Antibody replacements against a mycobacterial PknH-like extracellular domain

The surface this antibody covered ran from a partly hydrophobic helix, through the loop that follows it, to several strands and the N-terminal segment, with acidic side chains scattered among them. It belongs to a PknH-like extracellular domain-containing protein from Mycobacterium. Every structure and binding outcome here was predicted by a computer model, and none was measured.

Target sequence: MAPINEITNTVAVYPDATAARGALNQLNATLDQCVSLHHTGYDFVLNKPDTQTLKLSSDGWIHLYTVKSSVLVSVGVLGIEPTEQVADRVLQTVTDRIK

Starting antibody Fv: VH: QVQLVQSGAEVKKPGASVKVSCKGSGYNFKDYYIHWVRQAPGQRLEWIGEIRPRSGETKYNQKFKGRVTLTVDISASTAYMELSSLRSEDTAVYYCAREARFPGGVPSLDIWGQGTLVTVSS VL: DVVMTQSPLSLPVTPGEPASISCRSSQSLLDLMGLTHLNWYLQKPGQSPQLLIYGVSNRFSGVPDRFSGSGSGTDFTLKISRVEAEDVGVYYCMQSLFLPFTFGQGTKVEIK

Antibody residues carry H: or L: for the heavy or light chain, and residues without a prefix belong to the target. Numbering is sequential along each chain. Each design was made from, and compared with, the best one so far, called the template.

1. Lysine in place of L:Met33 was predicted to weaken binding. This CDR-L1 methionine had nestled among Leu27, Thr30 and Leu31 of the helix and Tyr42 of the next loop. The variant could not be placed reliably, but a charged amine probably suited that greasy patch poorly.

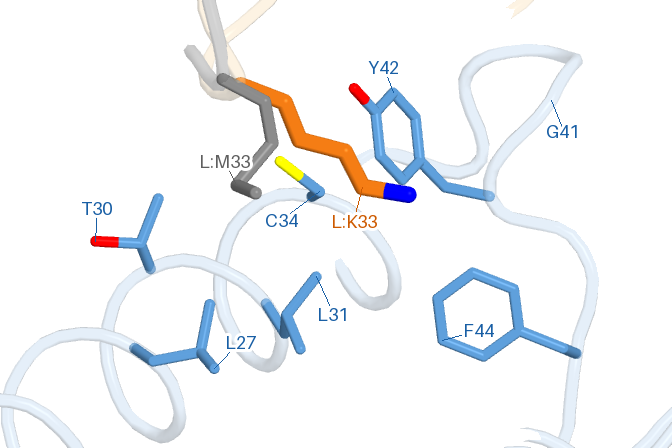
Lysine (new side chain, orange) in place of L:Met33 (old side chain, gray), laid onto the template's pose, with target residues including Leu27, Thr30, Leu31 and Tyr42 in blue. Only one of the repeated predictions is pictured each time, with dashes for its possible hydrogen bonds; only those that persist from model to model count as bonds in the text.

2. With methionine in place of H:Tyr27, predicted affinity was about the same, and the template stood. The CDR-H1 tyrosine had no lasting contact with the target and the methionine only grazed Ile4, so little seemed to be at stake.

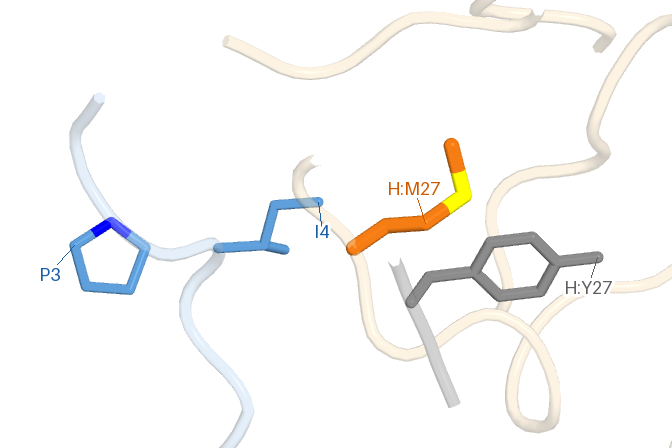
Methionine in place of H:Tyr27, beside Pro3 and Ile4.

3. Glycine in place of H:Ser55 gave a poorer predicted binder. The serine had merely brushed Asp59, and the variant yielded no trustworthy pose, so the contacts did not explain the loss. Glycine's extra backbone freedom may have loosened CDR-H2.

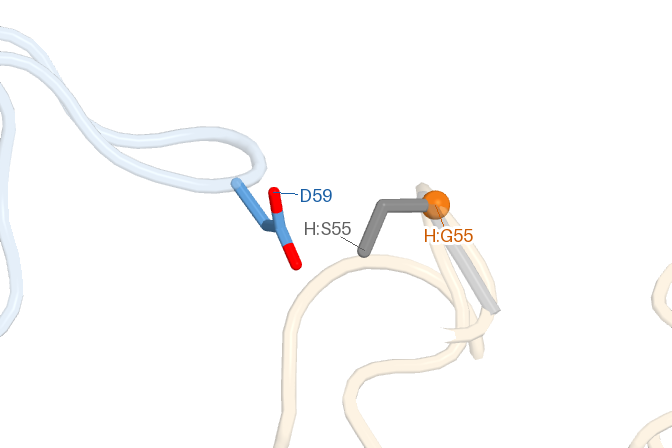
Glycine in place of H:Ser55, laid onto the template's pose near Asp59.

4. Asparagine in place of H:Lys59 made predicted affinity fall. The lysine, in CDR-H2, had formed a salt bridge with Asp43. The new binding geometry was uncertain, but a shorter, neutral amide could not have kept that charge pair, a likely reason for the loss.

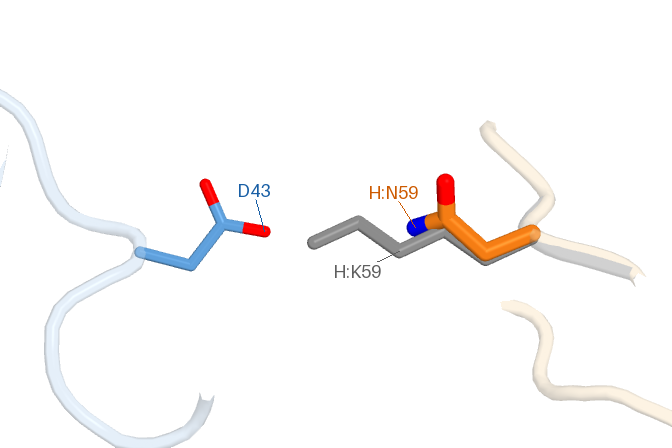
Asparagine in place of H:Lys59, laid onto the template's pose near Asp43.

5. Arginine in place of H:Gly105 was predicted to strengthen binding, and this design became the template. The CDR-H3 glycine had skimmed Gly41, while the arginine held no steady contact. The pose shifted, however: H:Asp31 came against Gly60, H:Tyr33 moved its hydrogen bond from Ser58 to Asp43, and H:Arg52 left its salt bridge with Asp43 to hydrogen-bond with Ser58. The benefit therefore appeared indirect, perhaps arising from a changed loop shape.

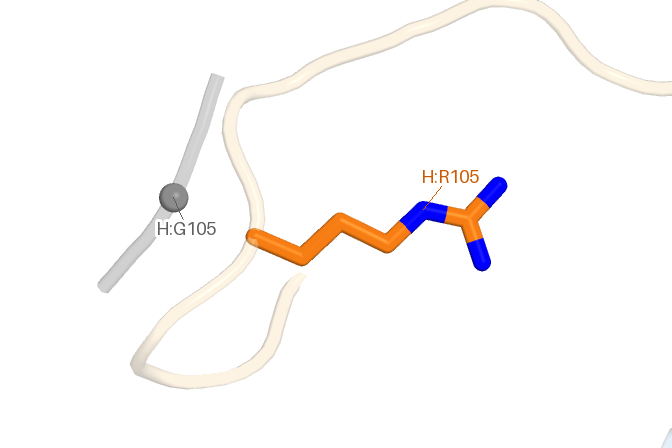
Arginine in place of H:Gly105, with no target residue near enough to show.

6. Tyrosine in place of H:Arg101 produced a poorer predicted binder. This CDR-H3 arginine had paired with Asp43 while its backbone hydrogen-bonded to Trp61. Tyrosine instead lay against Gly41 and Trp61 and bonded to the Gly41 backbone, and H:Arg52 lost its links to Ser58 and Asp59. The ring's new contacts apparently did not make up for the disturbed polar network.

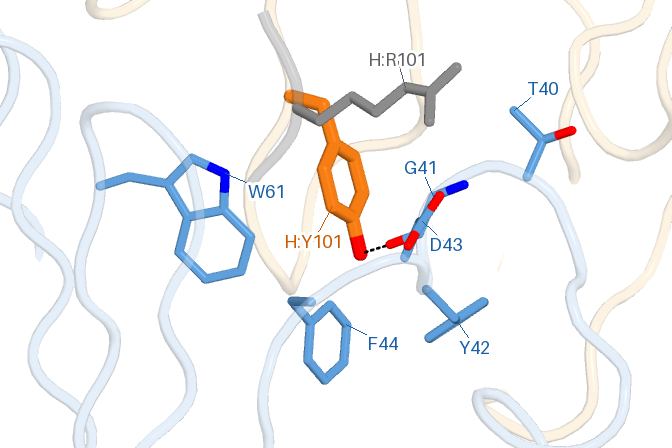
Tyrosine in place of H:Arg101, with surroundings that include Gly41, Asp43 and Trp61.

7. Lysine in place of H:Arg54 left predicted binding essentially unchanged and was not kept. Both side chains reached from CDR-H2 to rest against Asp59, suggesting that either long, positive residue suited this acidic spot.

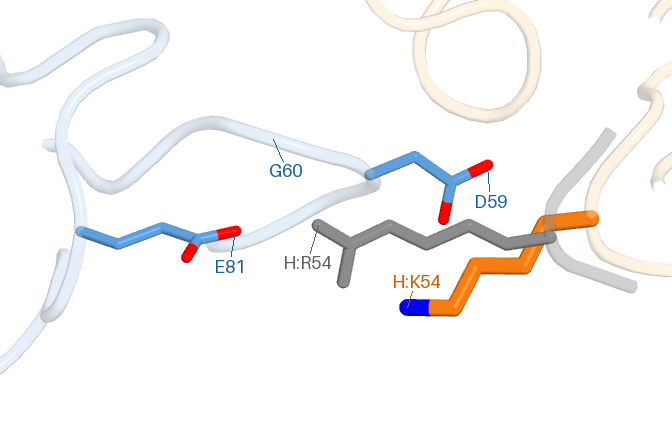
Lysine in place of H:Arg54, near Asp59, Gly60 and Glu81.

8. With leucine in place of H:Pro107, predicted affinity fell. Both residues sat against Thr40 and Gly41, so the local contacts offered no explanation. Elsewhere, H:Tyr32 gained contacts with Pro3 and Ile4, but the hydrogen bonds from H:Tyr33 to Asp43 and from H:Arg52 to Ser58 disappeared. Proline's rigid ring may have held CDR-H3 in a more useful shape.

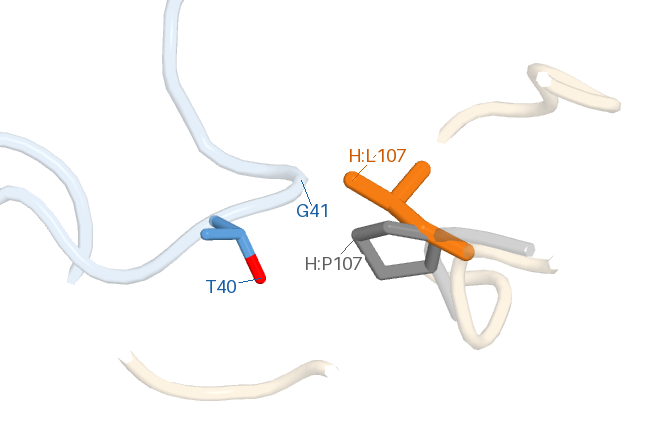
Leucine in place of H:Pro107, next to Thr40 and Gly41.

9. Phenylalanine in place of H:Glu99 gave a better predicted binder and was carried forward. The glutamate, near the base of CDR-H3, had no stable partner on the target, whereas the ring reached Thr40. H:Arg101 also took over the Ser58 hydrogen bond from H:Arg52, and H:Arg105 formed a salt bridge with Glu6. Both the added packing and the removal of a negative charge near an acidic surface could have helped.

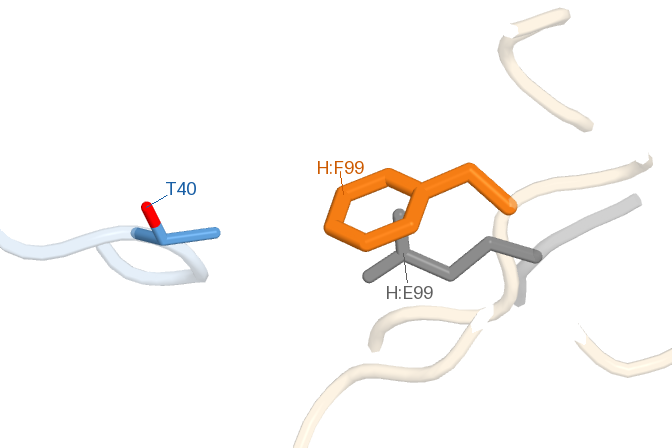
Phenylalanine in place of H:Glu99, beside Thr40.

10. Aspartate in place of L:Ser96 was predicted to weaken binding greatly. The CDR-L3 serine had only lightly met Thr40, and the aspartate made a backbone hydrogen bond to it. However, H:Pro107 lost its contact with Thr40, and the salt bridge from H:Arg101 to Asp43 broke. A carboxylate here plausibly unsettled the neighbouring CDR-H3.

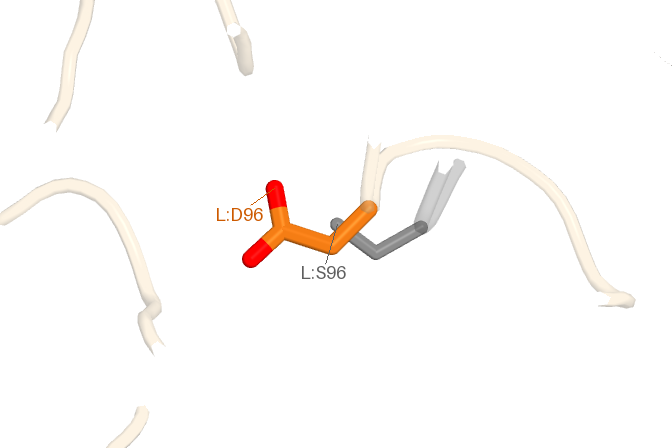
Aspartate in place of L:Ser96, with no target residue close enough to appear.

11. With leucine in place of L:Met33, predicted affinity fell sharply. Leucine still touched Thr30, Leu31 and Tyr42 and added Cys34, but it no longer reached Leu27. Further away, H:Arg52 replaced H:Arg101 as the charge partner of Asp43, and Thr40 lost its H:Pro107 contact and its backbone-to-backbone bond with L:Leu97. Since lysine had also done poorly, the patch seemed to need methionine's combination of unbranched reach and nonpolar character.

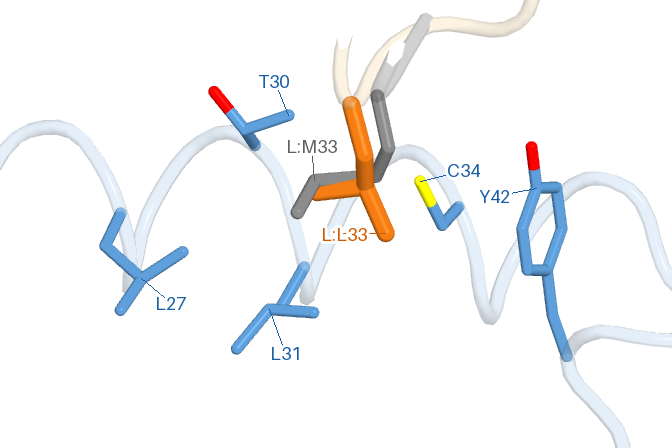
Leucine in place of L:Met33, among Leu27, Thr30, Leu31, Cys34 and Tyr42.

12. Threonine in place of L:Phe60 made a poorer predicted binder. Neither residue at this CDR-L2 position held a steady target contact, so the cause was unclear. An indirect effect was possible, since H:Arg101 lost its backbone hydrogen bond to Trp61 while H:Tyr32 moved against Leu78.

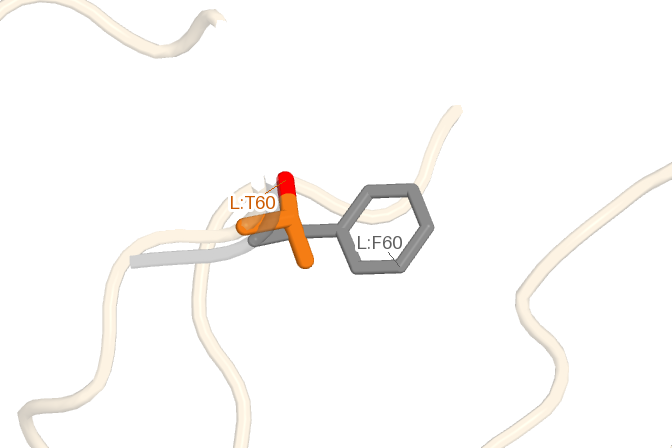
Threonine in place of L:Phe60, with the template laid onto the new pose and no target residue near enough to draw.

13. Glycine in place of H:Arg105 caused a large fall in predicted affinity. Returning to the starting residue removed the salt bridge with Glu6 and left no dependable pose. That bridge had been absent when arginine first went in, which suggested that a residue's role could grow as its neighbours changed.

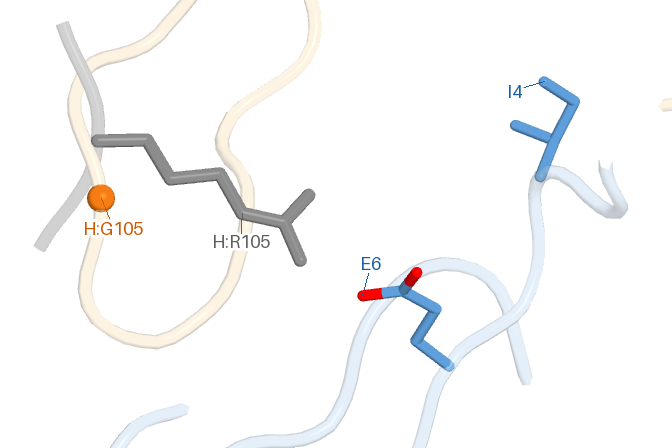
Glycine in place of H:Arg105, near Ile4 and Glu6.

14. With phenylalanine in place of H:Ala100, predicted affinity rose, and the design became the template. The small CDR-H3 alanine had made no lasting contact, but the ring settled against Pro3 and Leu78. The other contacts held, so covering this hydrophobic patch was the simplest explanation.

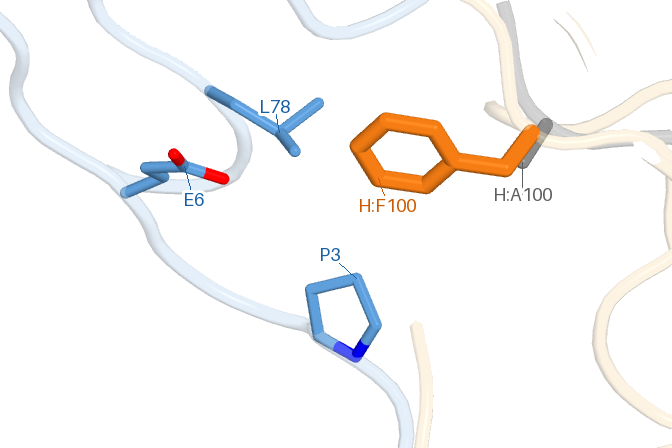
Phenylalanine in place of H:Ala100, with Pro3, Glu6 and Leu78.

15. Glycine in place of L:Leu97 gave a comparable predicted binder, and leucine stayed. The CDR-L3 leucine had leaned on His39 and hydrogen-bonded to Thr40 through its backbone. Glycine kept a backbone bond to Thr40, although the His39 contact went, as did that between H:Phe99 and Thr40. The main chain seemed to matter more here than the side chain.

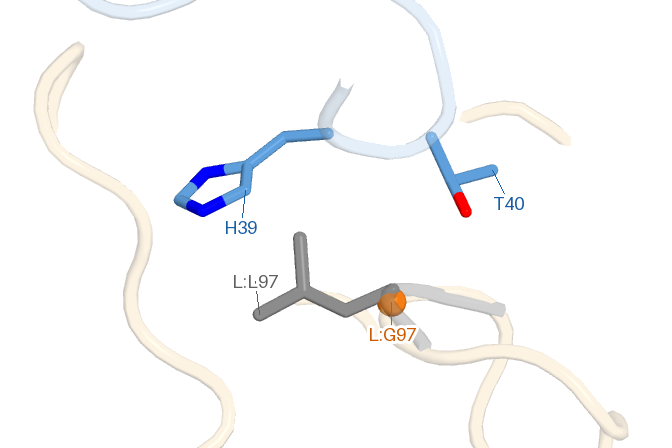
Glycine in place of L:Leu97, beside His39 and Thr40.

16. Tryptophan in place of H:Tyr27 made little difference to predicted affinity and was not adopted. The larger ring turned a glancing touch on Ile4 into real packing, while H:Asp31 lost contact with Asp59. As with methionine, changing this peripheral position brought no net benefit.

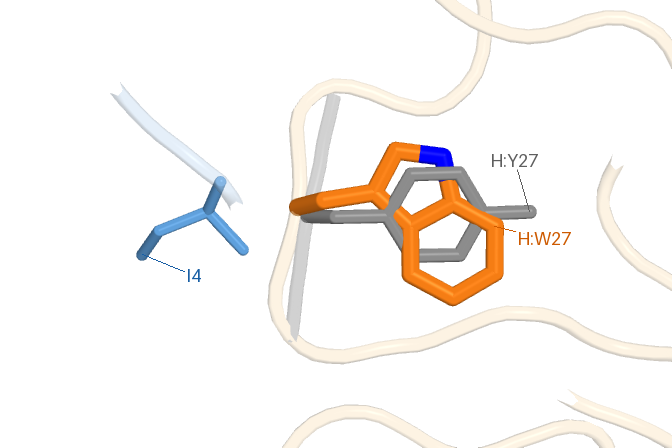
Tryptophan in place of H:Tyr27, next to Ile4.

17. Lysine in place of H:Tyr33, together with serine in place of H:Arg101, was predicted to strengthen binding, and both were kept. In CDR-H1, the tyrosine's hydrogen bond to Asp43 gave way to a lysine salt bridge. In CDR-H3, serine gave up the arginine's links to Asp43 and Ser58 but preserved the backbone bond to Trp61, which tyrosine at that position had lost. L:Phe98 also gained contact with His39. The job of pairing with Asp43 appeared to pass between loops, but neither replacement was tried alone, so neither could take the credit.

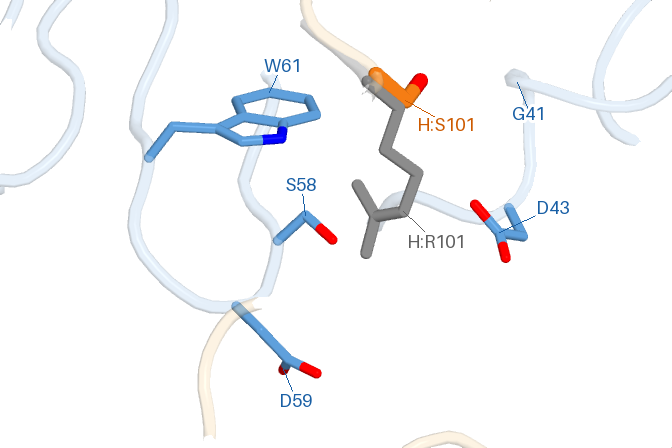
Serine in place of H:Arg101, with Gly41, Asp43, Ser58, Asp59 and Trp61.

Design 17 was the best overall and a far better predicted binder than the start, with a confidently modelled interface. It carried H:Lys33, H:Phe99, H:Phe100, H:Ser101 and H:Arg105, and its light chain was unchanged.

Final antibody Fv: VH: QVQLVQSGAEVKKPGASVKVSCKGSGYNFKDYKIHWVRQAPGQRLEWIGEIRPRSGETKYNQKFKGRVTLTVDISASTAYMELSSLRSEDTAVYYCARFFSFPGRVPSLDIWGQGTLVTVSS VL: DVVMTQSPLSLPVTPGEPASISCRSSQSLLDLMGLTHLNWYLQKPGQSPQLLIYGVSNRFSGVPDRFSGSGSGTDFTLKISRVEAEDVGVYYCMQSLFLPFTFGQGTKVEIK

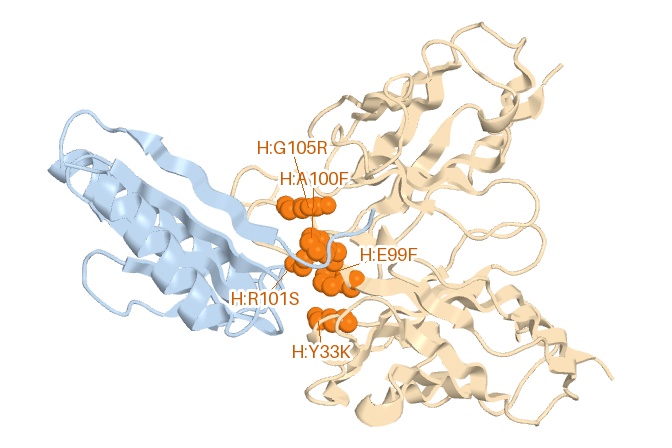
The whole final complex, with the target in pale blue, the antibody in pale orange and side chains that differ from the start as orange spheres.

On the nonpolar parts of this target, the predictions favored methionine at L:33 against the helix and phenylalanines at H:99 and H:100 against Thr40, Pro3 and Leu78. H:Phe102 and H:Pro103 covered the strands around Trp61, though neither was varied. Opposite the acidic residues, the predictions favored positive side chains: H:Lys33 for Asp43 (in combination with H:Ser101), H:Arg105 for Glu6, and arginine or lysine at H:54 for Asp59. Backbone hydrogen bonds from H:101 to Trp61 and from L:97 to Thr40 tied these regions together, while the side chains at H:27 and L:97 tolerated the changes tried. The replacements to avoid were lysine or leucine at L:33, aspartate at L:96, threonine at L:60, asparagine at H:59, tyrosine at H:101, and those likely to loosen a loop, namely glycine at H:55 or H:105 and leucine in place of H:Pro107.